# Antibody Fv variants against a Burkholderia DUF6566 protein

The target is a DUF6566 domain-containing protein from Burkholderia.

Target sequence: MHKRIECHRDVFDGYEIIVESVQPAPGSTWMANVRVRKDGIESPRRYDFATEYETSDEATRAGIEIGRALVQSLRNAQRGID

Starting VH and VL, each numbered sequentially: VH: QVQLQESGPGLVKPSETLSLTCTVSGFSISRTSLHWVRQAPGKGLEWLGVIFSSGSTHYNTPFTSRLTISVDTSKNQFSLKLSSVTAADTAVYYCARLRALYFQHWGQGTLVTVSS VL: EIVLTQSPDFQSVTPKEKVTITCRASQSVLLFLHWYQQKPDQSPKLLIKHSNILESGIPSRFSGSGSGTDFTLTINSLEAEDAATYYCQQDYDRIITFGQGTKLEIK

The two are predicted to dock like this:
Amino acid sequence: MHKRIECHRDVFDGYEIIVESVQPAPGSTWMANVRVRKDGIESPRRYDFATEYETSDEATRAGIEIGRALVQSLRNAQRGID
Amino acid sequence: QVQLQESGPGLVKPSETLSLTCTVSGFSISRTSLHWVRQAPGKGLEWLGVIFSSGSTHYNTPFTSRLTISVDTSKNQFSLKLSSVTAADTAVYYCARLRALYFQHWGQGTLVTVSS
Amino acid sequence: EIVLTQSPDFQSVTPKEKVTITCRASQSVLLFLHWYQQKPDQSPKLLIKHSNILESGIPSRFSGSGSGTDFTLTINSLEAEDAATYYCQQDYDRIITFGQGTKLEIK
Repeated sequence: MHKRIECHRDVFDGYEIIVESVQPAPGSTWMANVRVRKDGIESPRRYDFATEYETSDEATRAGIEIGRALVQSLRNAQRGID
Repeated sequence: QVQLQESGPGLVKPSETLSLTCTVSGFSISRTSLHWVRQAPGKGLEWLGVIFSSGSTHYNTPFTSRLTISVDTSKNQFSLKLSSVTAADTAVYYCARLRALYFQHWGQGTLVTVSS
Repeated sequence: EIVLTQSPDFQSVTPKEKVTITCRASQSVLLFLHWYQQKPDQSPKLLIKHSNILESGIPSRFSGSGSGTDFTLTINSLEAEDAATYYCQQDYDRIITFGQGTKLEIK
């Protein structure tokens, strides 16, 4: 089996968003695996368990959306805004 | 253009099995997951479960013993079966497509009434 | 599983007033909280995604805020067409849940 992984990086509010768009086997759907990183410290991975994407681009766009929400949540917790 | 359409009998007798299909267009069912959500009359939305393109399923806890979600790729259809129904299972049933953790596409819904 | 509790259950409101609806999660969902509008005999319609991002085509009088456990949907200057039931939804956990709903009626 030949797994494909496409990595995309985005910078948002001083955080690095890392999206791995993963096709587990040829012809299968794509999954988005998302984490954020700042100052060498990474968040836990956010795996989208309930969604499958038809294309790598779709998975990447969804992953960036999720990553930006993670960054905003971390910023809010850091500033005492829950 | 993604479209979802529920269909099935509108009336089911108590203790029998409720059976619905969701027909999809605008994509191949072998390339998507699909969710079922229901809404009892005058009540809120209740997530039932999901089927993945692999055929794997994940059901909401109260339904694990009664719910079966399946796929028929030859008909481009998803199916829902709910066994041992009671009046409490009377609801509008939706199929829906999740994307980026929110439901982006919904079917029109179909009312199923459980009555003697 | 994560329980979402909305407040109020029902509100009768005057046009042009500001309306605030809350959703409280039993544990943190970060910003993964979404809002839907549902009118009678219609499917739910996405309004707000990821707590505060307005869906395309939704009027700017709608806004969302909050993170963690406490979230708010705001309708600034309510219009008659906004009479509907509103639901919050999370997909942070493996079990998707909705709030019980908030019904808005126009006086």

All structures here are predictions, and every binding outcome is computed from them rather than measured.

## VH L to N at position 101, VL L to W at position 31

Q: In the starting design, the first reference, VH L101 rests against target R46 and I66, and VL L31 against target A69, Q72 and S73. Does this variant lose affinity?

A: Yes, predicted affinity falls. VH N101 hydrogen-bonds to target D48 and T51, and VL W31 reaches target L70, S73 and L74, but VH R97 loses its salt bridge to target E58. The new contacts may come at the expense of the neighbouring fit.

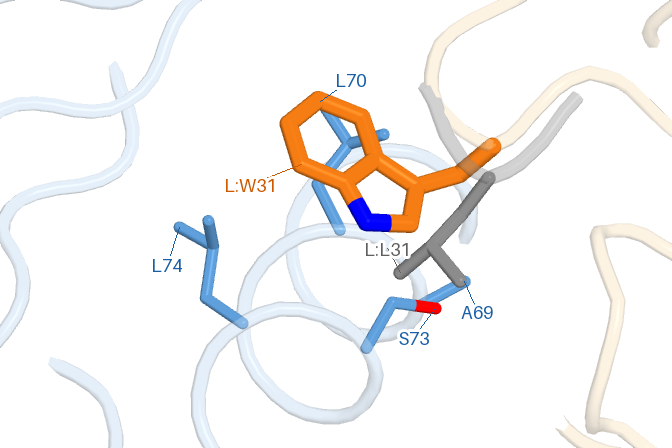
VL L to W at position 31 near target A69, L70, S73 and L74, with the old binder overlaid on the new pose (old side chain gray, new orange, target blue). The close-ups each come from a single predicted structure, whose polar contacts are dashed; a bond that most other predictions lack is treated as absent in the text.

## VH Y to F at position 102, VL R to Y at position 94

Q: VH Y102 hydrogen-bonds to target E65, while VL R94 grazes target F49. True or false: this variant would outperform the reference.

A: False, it is predicted to underperform. Phenylalanine lacks tyrosine's hydrogen-bonding hydroxyl, but the complex is modelled too uncertainly to confirm that explanation.

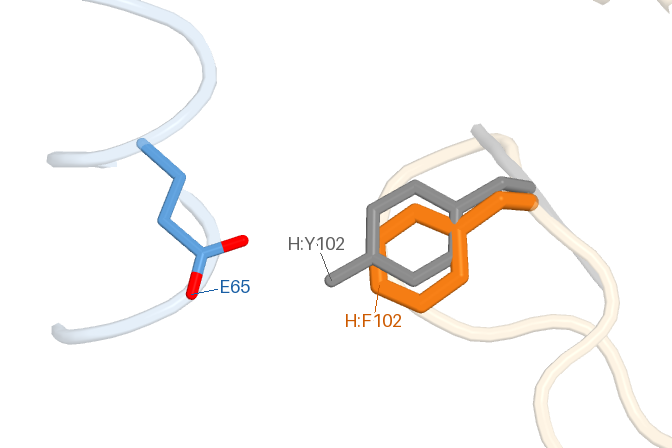
VH Y to F at position 102, with target E65.

## VH S to T at position 30

Q: VH S30, in CDR-H1, only brushes target T29. Imagine threonine there instead: how would affinity compare?

A: Predicted affinity is roughly unchanged, and the reference stays. Threonine makes no lasting target contact, suggesting a peripheral position.

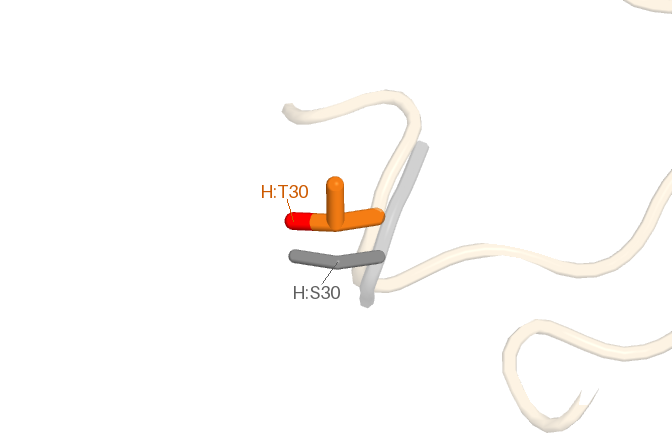
VH S to T at position 30, with no target residue near enough to draw.

## VH S to A at position 33

Q: VH S33, in CDR-H1, hydrogen-bonds to the backbone of target A50. Does alanine compromise binding?

A: No, it is a large predicted improvement and becomes the reference. VH A33 packs against target E52 and forms a backbone hydrogen bond with it. VH H35, F52 and L98 gain contacts with target A50 or T51, although VH R99 leaves target Y53 and E58. Removing the hydroxyl probably lets this target loop settle closer.

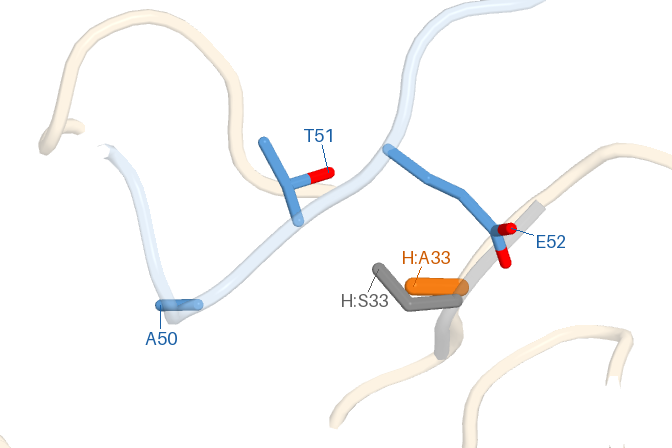
VH S to A at position 33, with target A50, T51 and E52.

## VH A to R at position 100, VL I to P at position 96

Q: VH A100 has a backbone hydrogen bond to target Y53 and touches A62 and E65, while VL I96 skims target A50. Is this pair good or bad for binding?

A: Bad, by prediction. VH R100 forms a salt bridge with target E65 but approaches the positive R61, and VL P96 makes no stable contact. Charge repulsion or proline's backbone constraint could outweigh the new bridge.

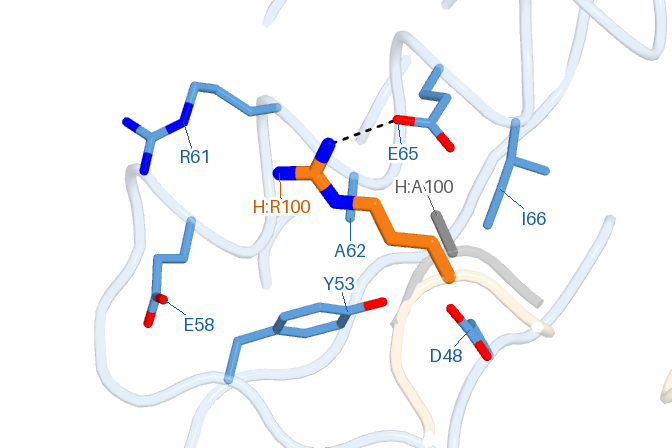
VH A to R at position 100, with target residues including R61, A62 and E65.

## VH T to H at position 32, VH F to L at position 52

Q: VH T32 hardly reaches target E52, whereas VH F52, in CDR-H2, lies across target A50, T51 and E52. Does this variant lose affinity?

A: Yes, computed affinity drops. VH H32 gains a hydrogen bond to target E54, but VH L52 only grazes target E52. Lost aromatic packing is a plausible cause, though the substitutions are not separated.

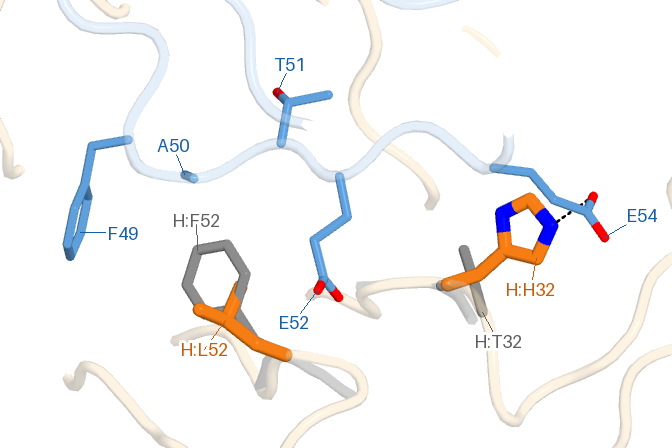
VH T to H at position 32 and F to L at position 52, with target F49 to E52 and E54.

## VH F to M at position 52, VH L to I at position 98

Q: VH F52 covers target A50 to E52, and VH L98 touches target A50 and T51, with a backbone hydrogen bond to the latter. True or false: this variant would beat the reference.

A: False, it is expected to bind far worse. VH M52 misses target T51, while VH I98 touches it without the hydrogen bond. Together they seem to loosen the hold on this loop.

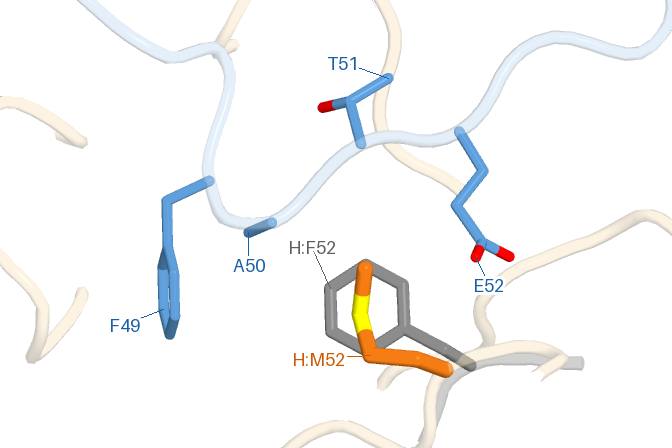
VH F to M at position 52, with target F49 to E52.

## VH L to G at position 101

Q: VH L101, in CDR-H3, now leans on target I66. Imagine a version differing only by glycine here: how would affinity compare?

A: Predicted affinity is higher, and this becomes the reference. Glycine has no persistent target contact, but VL D91 gains a salt bridge to target R46 and is no longer close to the like-charged D48. Removing bulk may let neighbouring charges pair more favorably.

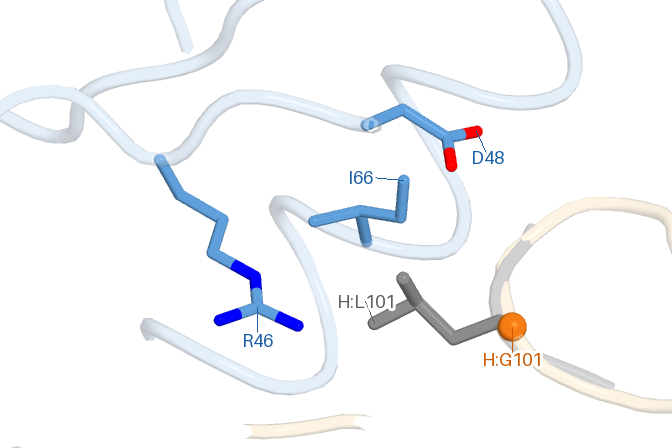
VH L to G at position 101, with target R46, D48 and I66.

## VH R to Y at position 99

Q: VH R99 touches target A62 and forms a salt bridge with E65. Does tyrosine compromise binding?

A: Yes, predicted binding suffers greatly. VH Y99 packs against target Y53, E58 and A62, but the bridge is gone, and VH H35 and F52 lose contacts with target A50 and T51. A positive charge probably suits the glutamates of this helix better than a neutral ring.

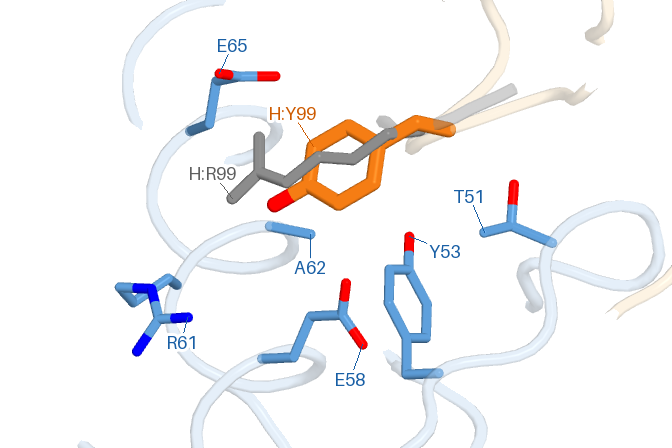
VH R to Y at position 99, with target residues including Y53, E58, A62 and E65.

## VH F to M at position 52, VL L to N at position 31

Q: VH F52 spans target A50 to E52, and VL L31 meets target A69, Q72 and S73. Is this pair good or bad for binding?

A: Bad, as modelled. VL N31 keeps the same partners, but VH M52 and L98 both lose target T51. Methionine may be a poor substitute for the flat ring, though asparagine could also contribute.

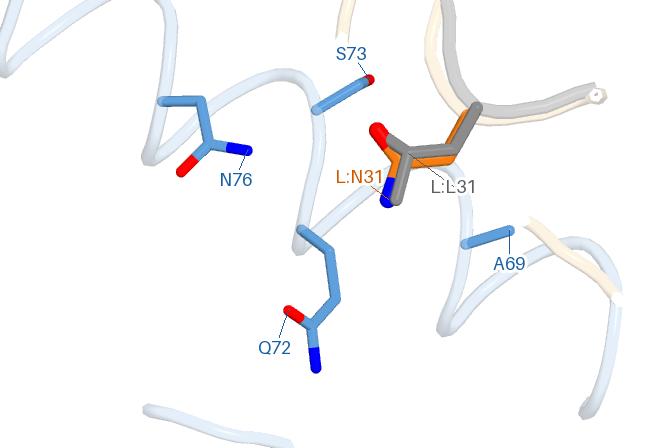
VL L to N at position 31, with target A69, Q72, S73 and N76.

## VH Y to E at position 102, VL N to H at position 52

Q: VH Y102 hydrogen-bonds to target E65, and VL N52 to target Q72. Does this variant lose affinity?

A: Yes, the predicted loss is large. Both hydrogen bonds disappear, and a new salt bridge from VL K49 to target E65 does not compensate. Glutamate may also be unwelcome near an acidic patch.

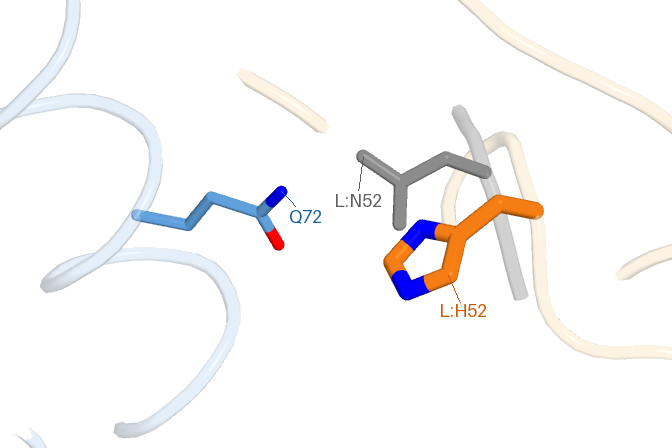
VL N to H at position 52, with target Q72.

## VH F to S at position 52

Q: The ring of VH F52 rests on target A50, T51 and E52. True or false: serine would outperform it.

A: False, predicted binding is far weaker. Serine scarcely reaches target E52, and VH A33 and L98 lose their backbone hydrogen bonds to the loop. This single substitution suggests that the ring supports the surrounding network.

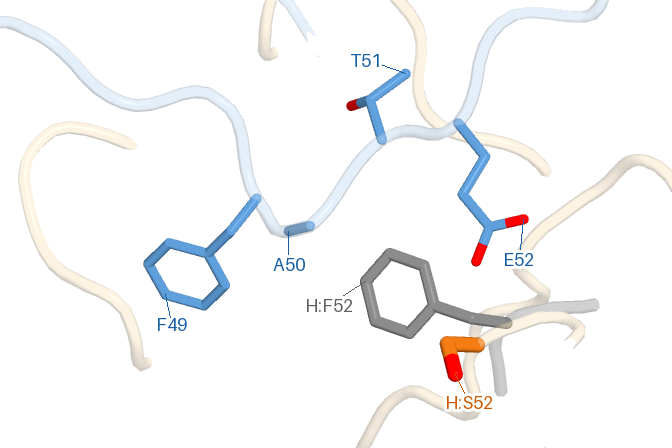
VH F to S at position 52, with target F49 to E52.

## VL Y to W at position 92, VL R to L at position 94

Q: In CDR-L3, VL Y92 has a backbone hydrogen bond to target R46, and VL R94 lies against target F49. With both replaced, how would affinity compare?

A: Predicted affinity is lower than the reference. Both contacts survive, and VL W92 adds packing against target R46, so the contacts do not explain the decline.

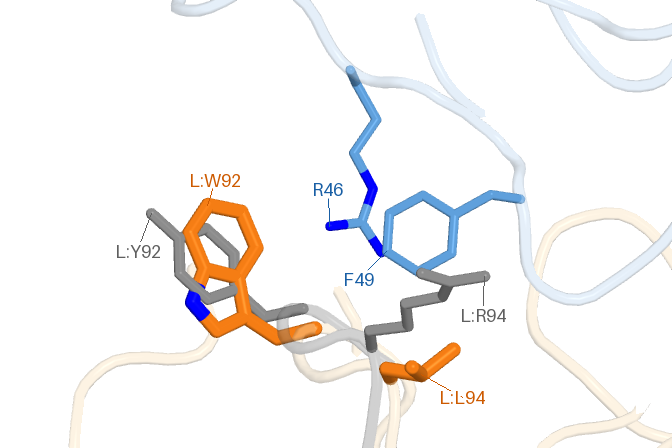
VL Y to W at position 92 and R to L at position 94, with target R46 and F49.

## VH L to W at position 98, VH A to Y at position 100

Q: VH L98 and A100 make backbone hydrogen bonds to target T51 and Y53, respectively. Do these substitutions compromise binding?

A: Yes, severely in the prediction. The binder adopts a different pose without either bond, with VH W98 on target T51 to Y53 and VH Y100 on target E58, R61 and A62. Two large rings probably cannot fit the original arrangement.

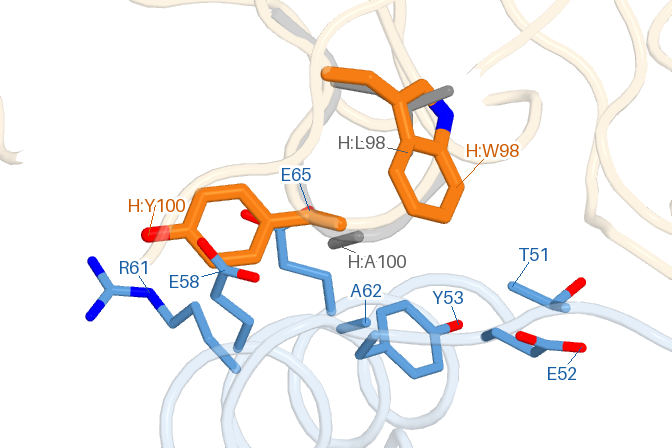
VH L to W at position 98 and A to Y at position 100 near target T51 to Y53, E58, R61 and A62, with the old binder overlaid on the new pose.

## VH A to T at position 33, VH L to Q at position 98

Q: VH A33 and L98 hold target E52 and T51 through packing and backbone hydrogen bonds. Is this pair good or bad for binding?

A: Very bad for predicted binding. The pose changes, with VH T33 hydrogen-bonding to target E54 and VH Q98 making only glancing contacts. Larger, more polar side chains may prevent a close approach to the loop.

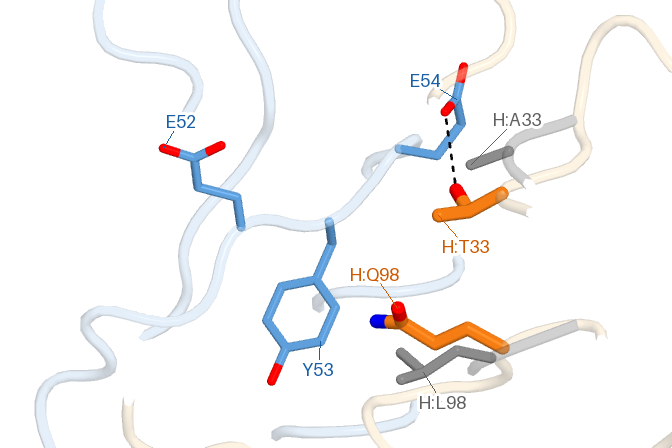
VH A to T at position 33 and L to Q at position 98 near target E52, Y53 and E54, with the old binder overlaid on the new pose.

## VL D to H at position 91

Q: VL D91 engages target R46 through a salt bridge and a backbone hydrogen bond. Does the histidine variant lose affinity?

A: No, predicted affinity is preserved, and the reference keeps aspartate. Histidine retains the backbone bond and packs against target A50, perhaps offsetting the lost bridge.

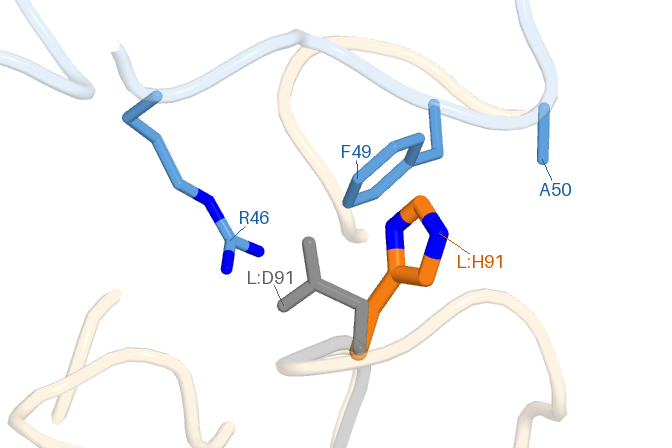
VL D to H at position 91, with target R46, F49 and A50.

## VH L to V at position 98, VL L to A at position 31

Q: VH L98 contacts target A50 and T51, and VL L31 contacts target A69, Q72 and S73. True or false: this variant would outperform the reference.

A: True, it is predicted to bind better, and both substitutions are kept. VH V98 preserves the backbone bond to target T51, VL A31 touches only target A69, and VH A100 gains target I66. Smaller side chains may allow closer seating, though neither can be credited alone.

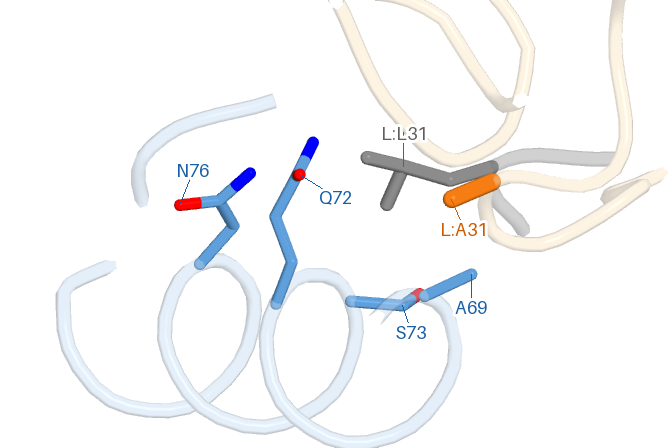
VL L to A at position 31, with target A69, Q72, S73 and N76.

## The resulting design

The best design combines VH A33, V98 and G101 with VL A31. It is predicted to bind far better than the start, with a confidently modelled interface.

Final sequence: VH: QVQLQESGPGLVKPSETLSLTCTVSGFSISRTALHWVRQAPGKGLEWLGVIFSSGSTHYNTPFTSRLTISVDTSKNQFSLKLSSVTAADTAVYYCARVRAGYFQHWGQGTLVTVSS VL: EIVLTQSPDFQSVTPKEKVTITCRASQSVLAFLHWYQQKPDQSPKLLIKHSNILESGIPSRFSGSGSGTDFTLTINSLEAEDAATYYCQQDYDRIITFGQGTKLEIK

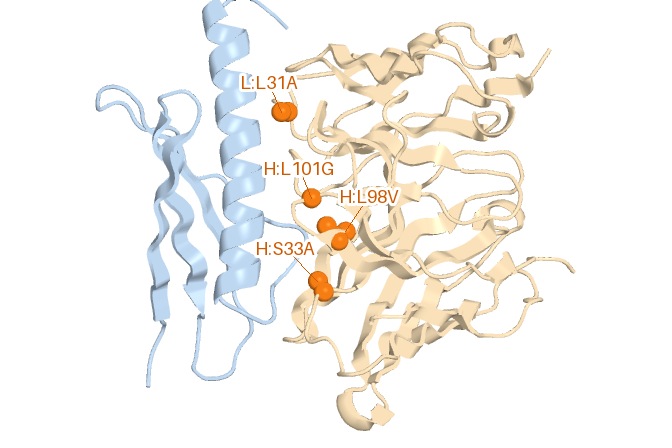
The whole final complex, with the target pale blue, the binder pale orange and side chains that differ from the start as orange spheres.

## What this target wants

The predictions favor a close fit along target loop A50 to Y53, held largely by backbone hydrogen bonds. That means alanine at VH 33, phenylalanine's ring at VH 52, valine or leucine at VH 98, and small residues at VH 100 and 101.

Along the target helix, they favor positive VH R99 and hydrogen-bonding VH Y102 facing target E65, polar VL N52 facing target Q72, and nonpolar VL A31 and F32 around target A69. Beside target R46, VL 91 accepts aspartate or histidine.

They disfavor shrinking VH F52 or replacing VH R99 with a neutral ring. Paired substitutions also caution, less directly, against bulk at VH 98 and 100, polarity at VH 98, and giving up the hydrogen bonds to the helix.